Designing a nanobody against a SnoaL-like domain, round by round

The chemical problem here is a mixed surface. The target is a SnoaL-like domain-containing protein from Nocardioides, and the site offers greasy side chains beside positive and negative charges, with a pair of histidines close by. A binder has to bury its oily side chains against the oily patches while giving each nearby charge a suitable partner. The binder is a nanobody, a single antibody domain that makes its contacts through three loops, CDR1, CDR2 and CDR3. All structures and all verdicts below are computed predictions; no experiment stands behind them.

Target sequence: MDDPVVAQLAAYNAHDVDGFVACYAVDAVVTSGDGRSLMTGHAEMRDAYSRLFAHHADVHADVIERLCERDWVVDHERVLTGGETTGYVVAYQVRDGVISRVVILGD
Starting nanobody sequence: QVQLQESGGGLVQPGGSLRLSCAASGSSVSNYDAGWYRQAPGKQREPVAISEIGGPPEYAEPVKGRFTISRDNAQNKVYLQMNSLKPEDTAVYYCWLKGLGIFRTSWGQGTQVTVSS

Structure prediction before any mutation:
């Protein structure tokens, strides 16, 4: 997988849960900016995103700006869900061709 | 960001009824899983009722058959109808919302319910 952050965005916007989860390490950890764990691993991610896509057919993320340094990608995202748009800053750590960590800043 | 305000608490005699209201602003309740927790003095918060999007409501065993969670999407509110109230229902009641794919639970400030003769 050449760029798992680009690939996971494409899968997200296609509402492709399997394609989305495949971009992540099996033990990937998603945390908030204050360090709280939000999700760990494929099973939790599959459950959360299956529910999201099933209940919000309009969900769509746009990347406004992307910064890259070493094994980190930081995206400013705007995400439409249920007719409402929310901004996020999301940091992704890529190791061994998959996303190993996510830190979600802002909401 | 969604902000929550509970109301409808008060003092009621055993056997009485109250309806708690949770007014949301900043976002639509229709986009969220919703629920109610309560906290009695000296105890941890405990779940009372849960309304997940797309699923049936679920209730803690002590309140089944007596409490009903519901939503009014037009007024952007979540309700807890409490019937056949007992002294052990005395607690501060908190509403909460958790978005699908949103990684944060929002809580209200709480409303006091006191069931006493």

Residues are numbered sequentially along each chain. In the starting model, CDR1 of the binder supplies most of the polar contacts: S27 hydrogen-bonds to target E84, S28 does so through its backbone, N31 packs against target H56 and bonds to the backbone of G82, and D33 forms a salt bridge with target R51. In CDR2, I53 packs on target H55, and its backbone bonds to R51. In CDR3, L100 lies against target R51, L52, H55 and H56, while F103 packs on target L38, M39 and I104. Each round below mutates the running best, meaning the best design found up to that point.

1. The first round combines G101V/I102F/T105E, all in CDR3. In the starting design, G101 only grazes target L52, I102 only grazes target Y88, and T105 has no lasting contact. The triple mutant scores above the start and becomes the running best. V101 now packs on target V79, T81 and Y88, F102 on E77, Y88, V90 and I104, and E105 forms a salt bridge with R36. A likely reason is the added greasy surface and the new charge pair, though the round cannot divide the credit among the three.

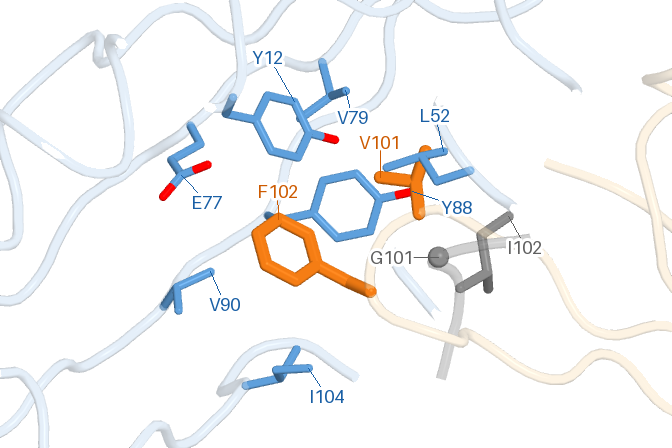
Close-up of G101V and I102F, with the old side chains gray, the new ones orange and target residues including L52, V79, Y88 and I104 blue. These views use one predicted model apiece and draw its polar contacts as dashes; the discussion ignores those that don't recur across predictions.

2. Next comes D33->E in CDR1. D33 holds a salt bridge with target R51, and glutamate carries the same charge on a side chain one carbon longer. The mutant ranks lower than the running best, which stays unchanged. E33 still pairs with R51, so charge alone does not account for the drop; the extra length may simply suit this spot less well.

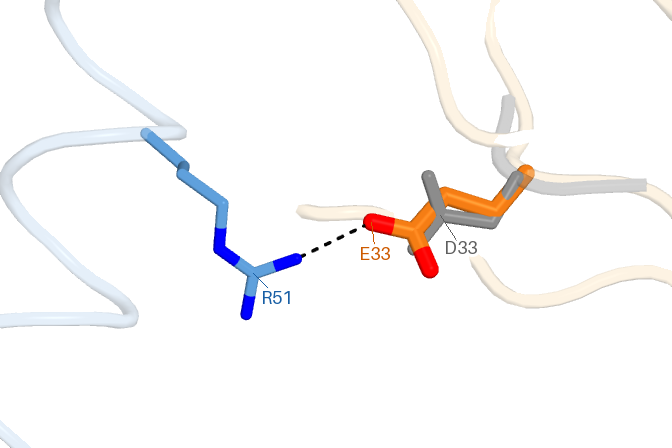
Close-up of D33E with target residue R51.

3. This round tests N31->S, also in CDR1. N31 packs on target H56, and serine is a smaller polar residue. The calculation puts the two designs level, so N31 stays. S31 bonds to H56 through its backbone in place of the packing, while V101 lets go of target T81. The small losses and gains perhaps offset each other.

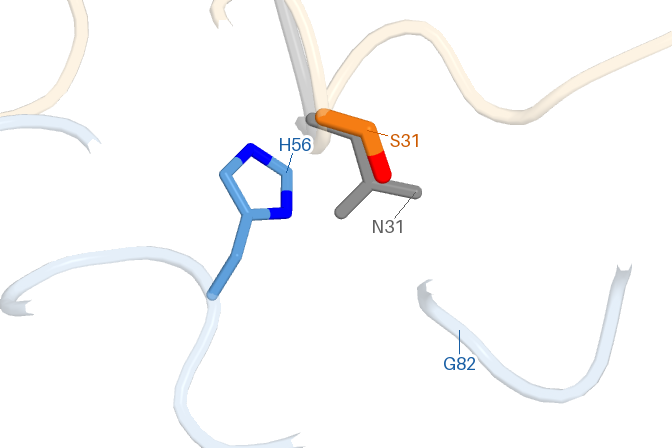
Close-up of N31S with target residues H56 and G82.

4. Three mutations arrive together: N31H/L100Y/R104T. In the running best, N31 packs on target H56, and L100 on R51, L52 and H56. R104 packs on Y88, bonds to the backbone of G106 and forms a salt bridge with D107. The combination is strongly disfavored by the calculation and is dropped. The model cannot settle on a believable placement, so there are no new contacts to read. Losing the positive charge opposite D107 may contribute, but nothing here separates the three mutations.

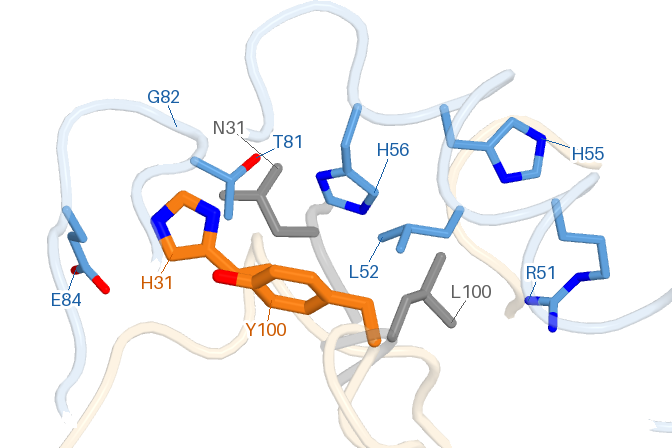
Close-up of N31H and L100Y with target residues including R51, L52, H55, H56 and E84.

5. The mutations are I53V/F102K/R104H. I53 packs on target H55, F102 on E77, Y88, V90 and I104, and R104 has the contacts with Y88, G106 and D107 just described. Predicted affinity is essentially unchanged, and the running best stays. V53 keeps its packing on H55, and K102 forms a salt bridge with E77 while still touching Y88 and I104. H104 has no lasting contact. The new charge pair at 102 may help pay for what is lost at 104, but that is a guess about a combined result.

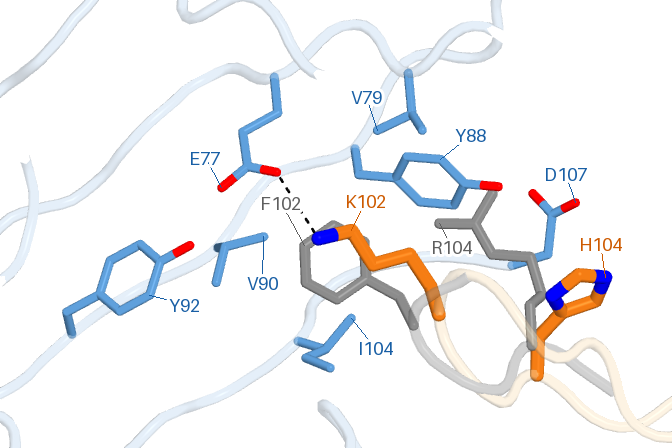
Close-up of F102K and R104H with target residues including E77, Y88, I104 and D107.

6. G26->Y places a large aromatic ring at the start of CDR1, where G26 has no lasting contact with the target. The mutant ranks level with the running best, so G26 is kept. Y26 reaches target E84 only weakly, and F103 trades contact with Y49 for contact with L38. A bulky side chain that finds so little to touch would be expected to change little.

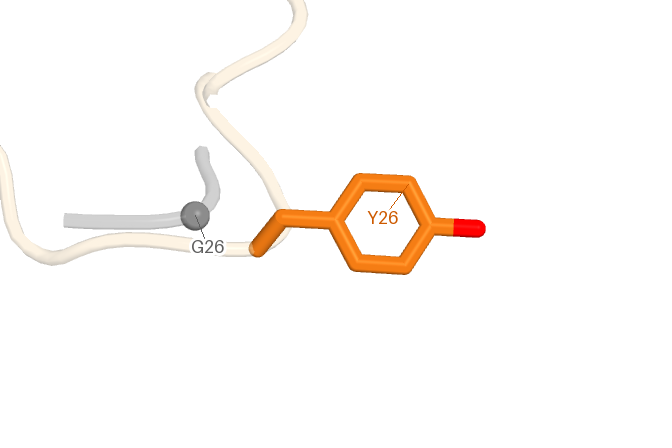
Close-up of G26Y, where no target residue is close enough to be drawn.

7. I53->P changes the CDR2 residue that packs on target H55. The mutation is predicted to destabilize the complex, and I53 is retained. P53 still packs on H55, and nearby S30 and E52 even gain contacts with H55 and R51. However, L100 in CDR3 loses its packing on target R51, L52 and H56. That loss is a plausible cause of the lower rank, although the contacts do not show how a change at 53 brings it about.

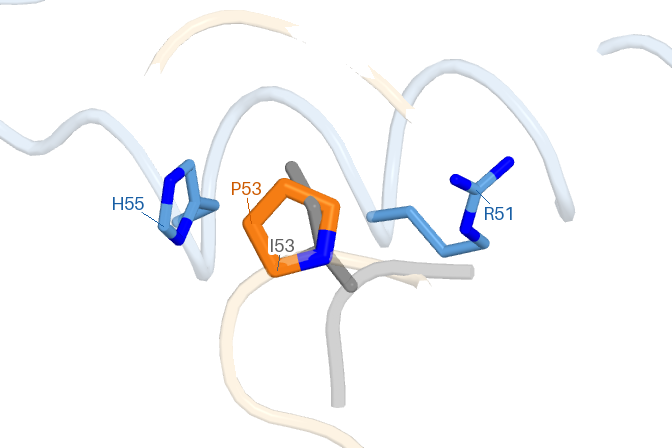
Close-up of I53P with target residues R51 and H55.

8. L100Q/F103W/E105D all fall in CDR3. L100 packs on target R51, L52 and H56, F103 on M39, A48 and Y49, and E105 pairs with R36. The triple mutant scores far below the running best and is discarded. The whole pose shifts: Q100 makes only slight contact with H56 and T81, W103 moves to Y88, where it packs and hydrogen-bonds, and D105 loses R36. A polar glutamine is a poor match for the greasy surface leucine covered, but the blame cannot be assigned to any one mutation.

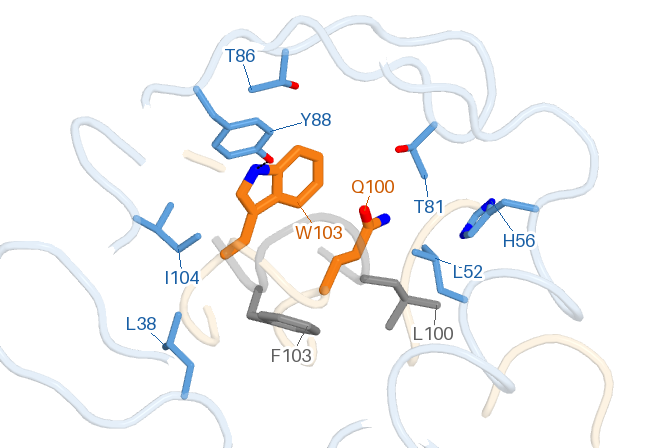
Close-up of L100Q and F103W with target residues including L38, L52, H56, Y88 and I104.

9. The mutations are I53V/F102L/F103Y. I53 packs on target H55, F102 on E77, Y88, V90 and I104, and F103 on M39, A48 and Y49. Predicted affinity is much lower, and the running best stands. No trustworthy placement emerges, so the new contacts are unknown. Tyrosine adds a polar hydroxyl where phenylalanine sits among mostly greasy neighbors, which may hurt, but the three changes remain entangled.

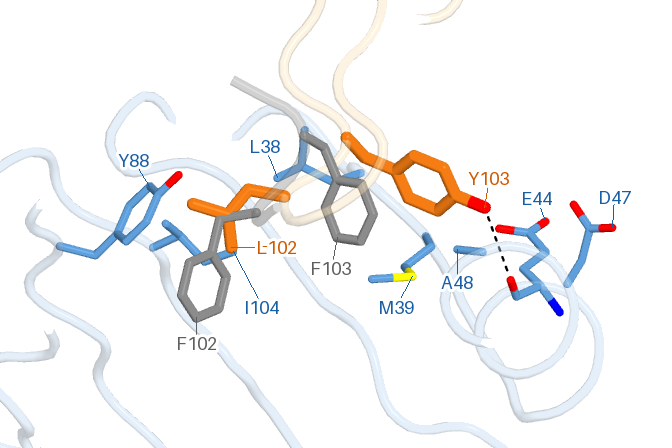
Close-up of F102L and F103Y with target residues including L38, M39, A48, Y88 and I104.

10. F103->R is tested by itself. F103 packs on target M39, A48 and Y49, and arginine would bring a positive charge to the same place. The mutant ranks far below the running best, and F103 stays. The model again offers no dependable pose. The likely reason is that a charged side chain is poorly suited to a largely greasy pocket.

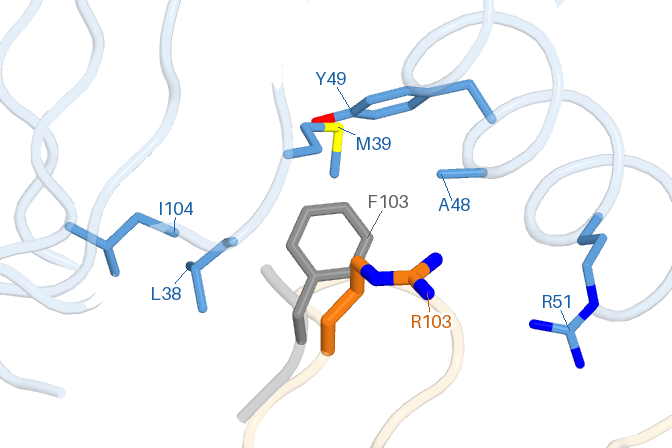
Close-up of F103R, the variant laid onto the earlier design's pose, with target residues including L38, M39, A48, Y49 and I104.

11. E105->S removes the negative charge that forms a salt bridge with target R36. The calculation sees no real difference, and E105 is kept. S105 makes no lasting contact, while F102 gains V79 and loses E77, and V101 loses Y88. The salt bridge with R36 therefore appears to add little to the predicted binding.

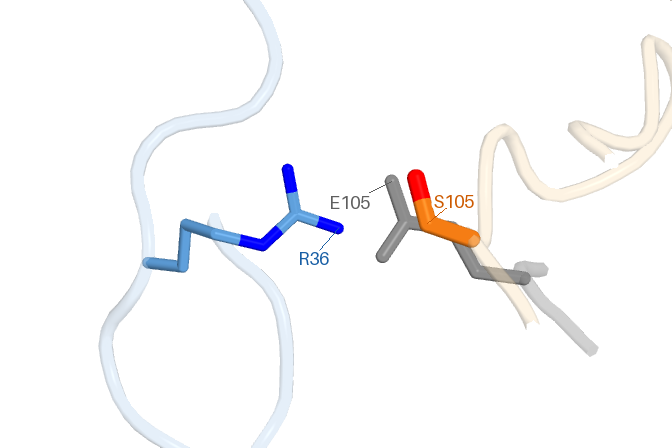
Close-up of E105S with target residue R36.

12. This round joins S27F/G54S/L100M. S27 lightly touches target E84, G54 lightly touches H55, and L100 packs on R51, L52 and H56. The combination is disfavored by the calculation, and the running best carries on. F27 still only brushes E84, S54 hydrogen-bonds to H55, and M100 packs on R51, L52 and H55. Several contacts are gained elsewhere, and F102 and F103 each lose one. On balance the contacts do not explain the lower rank.

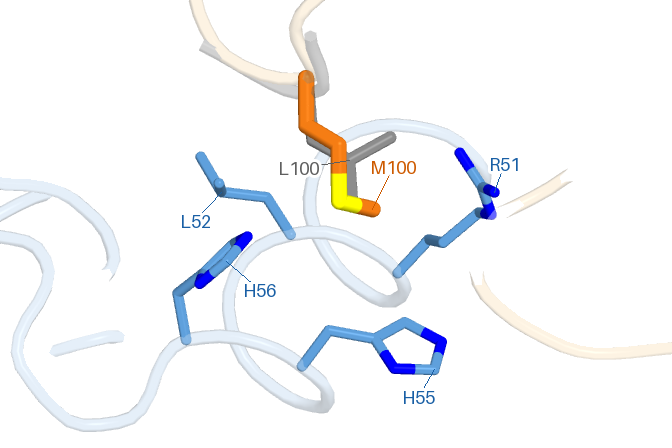
Close-up of L100M with target residues R51, L52, H55 and H56.

13. I53->H swaps the greasy residue packed on target H55 for a polar, aromatic one. The mutant scores far below the running best, so I53 remains. No reliable pose is found, and new contacts cannot be described. Histidine's greater polarity probably fits this packing position less well than isoleucine's plain hydrocarbon side chain.

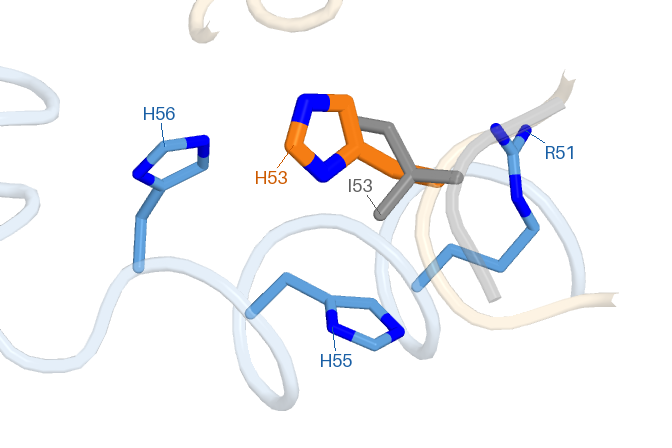
Close-up of I53H with target residues R51, H55 and H56.

14. V101->I adds one carbon to a side chain that packs on target V79, T81 and Y88. It ranks about even with the running best, and V101 is kept. I101 holds V79 and T81 and exchanges Y88 for L52, while E105 loses its salt bridge with R36. Two greasy side chains of similar size would be expected to behave alike here.

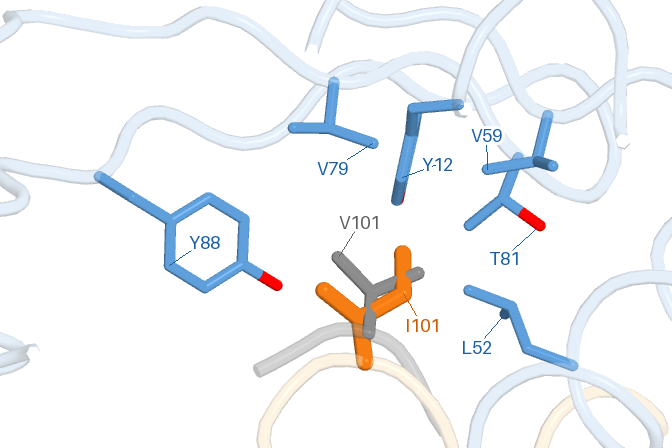
Close-up of V101I with target residues including L52, V79, T81 and Y88.

15. S28K/G55R/F102T touches all three loops. In the running best, S28 and G55 have no lasting target contact, while F102 packs on target E77, Y88, V90 and I104. The triple mutant is favored by the calculation and becomes the new running best. K28 packs on E84, bonds to it through its backbone, and bonds to the backbone of G82. R55 forms a salt bridge with D47 despite lying close to the like-charged R51, and T102 hydrogen-bonds to D107 while keeping Y88 and I104. L100 loses its packing, but N31 and S30 gain hydrogen bonds. New polar and charged pairings plausibly help, with the shares unresolved.

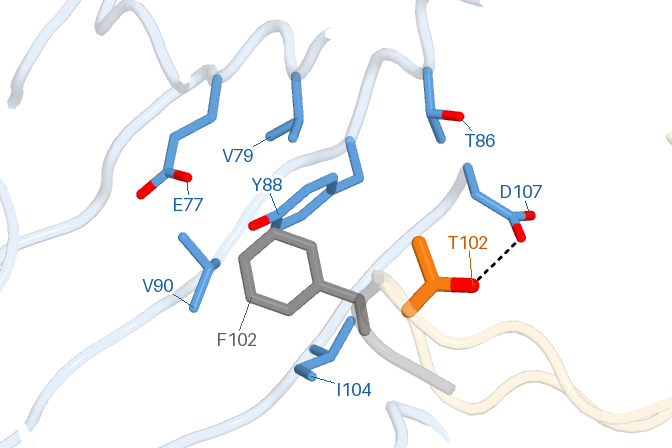
Close-up of F102T with target residues including E77, Y88, V90, I104 and D107.

16. R55->D reverses the charge at a position just changed. R55 forms a salt bridge with target D47 and packs on R51. The mutant is predicted to destabilize the complex severely, and R55 stays. D55 has no lasting contact, and K28, S30 and N31 each lose a hydrogen bond. The likely reason is the lost charge pair, made worse by a second negative charge near D47.

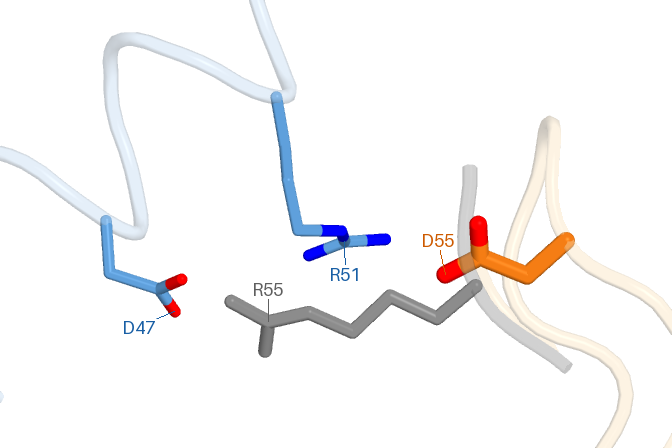
Close-up of R55D with target residues D47 and R51.

17. N31->L returns to CDR1. In the present running best, N31 hydrogen-bonds to target H56 and E84 and to the backbone of T81, and it packs on T81. The leucine mutant ranks higher and becomes the running best. L31 packs on H56 and G82 and bonds to H56 through its backbone, while L100 regains L52 and H56. The greasy packing gained may outweigh the side-chain hydrogen bonds given up.

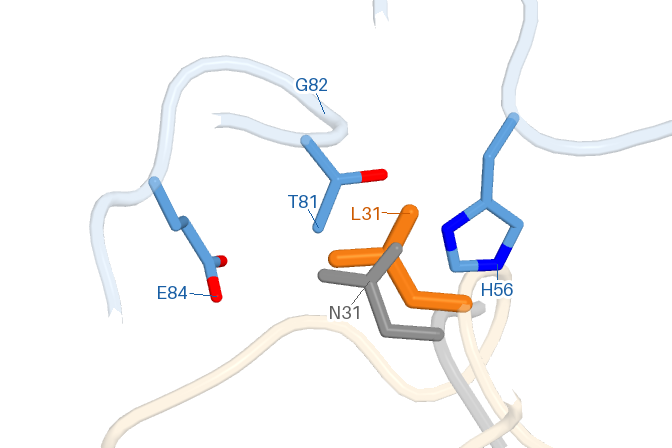
Close-up of N31L with target residues H56, T81, G82 and E84.

18. The mutations are E52T/I53N/R104K. E52 barely meets target R51, I53 packs on H55 and bonds to R51 through its backbone, and R104 makes slight contact with D107. Predicted affinity falls sharply, and the running best is unchanged. The pose shifts: T52 packs on H55 and H56, N53 on G82, and K104 pairs with D34 while sitting near the like-charged R36. S27 and K28 lose their hydrogen bonds to E84 and G82. Polar asparagine in place of greasy isoleucine may contribute, but the round does not isolate it.

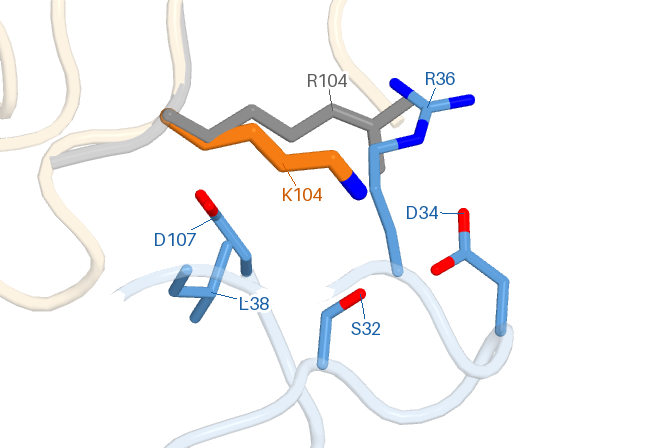
Close-up of R104K, the old binder laid onto the new pose, with target residues including D34, R36, L38 and D107.

The overall best is the design from round 17. It differs from the start by S28K/N31L/G55R/G101V/I102T/T105E, and its predicted affinity is much higher than that of the starting design.

Final nanobody sequence: QVQLQESGGGLVQPGGSLRLSCAASGSKVSLYDAGWYRQAPGKQREPVAISEIGRPPEYAEPVKGRFTISRDNAQNKVYLQMNSLKPEDTAVYYCWLKGLVTFRESWGQGTQVTVSS

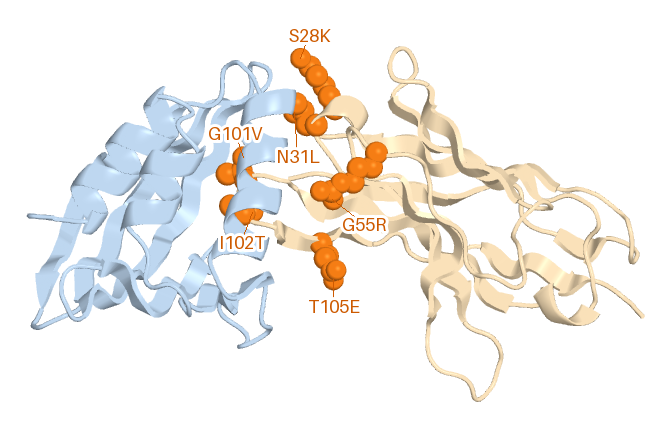
The whole final complex, with the target pale blue, the binder pale orange and the side chains that differ from the start shown as orange spheres.

What does this target want from a binder? The predictions favor a greasy core framed by well-placed charges. At binder position 103, they favor phenylalanine against target L38, M39, A48, Y49 and I104. Arginine alone is strongly disfavored there, and tryptophan and tyrosine appear only in combinations that fail. At 53, keep a greasy, branched side chain against H55: isoleucine is the safest choice, valine is tolerated in one combination, and proline and histidine each rank lower by themselves. At 101, valine and isoleucine are nearly interchangeable. At 100, leucine is the cautious choice, since every replacement came in a losing combination, though none was tested alone.

Among the charges, D33 suits target R51, and the longer glutamate does less well. Position 55 favors arginine, facing D47, over aspartate; whether arginine by itself beats the original glycine is untested. K28 makes good contacts with E84 and G82, but its benefit is known only as part of a group. At 31, leucine outranks asparagine in the later design, while serine merely matched asparagine in an earlier one.

Some positions are more forgiving. Position 102 accepts phenylalanine, lysine or threonine in designs that hold their rank or improve, so it need not be greasy. At 105, the salt bridge to R36 looks dispensable. The role of R104 stays open, because it changed only alongside other residues. Above all, the predictions advise against putting charge into the pocket around F103, polar side chains at 53, or negative charge beside D47. They also warn that extra contacts do not guarantee a better rank.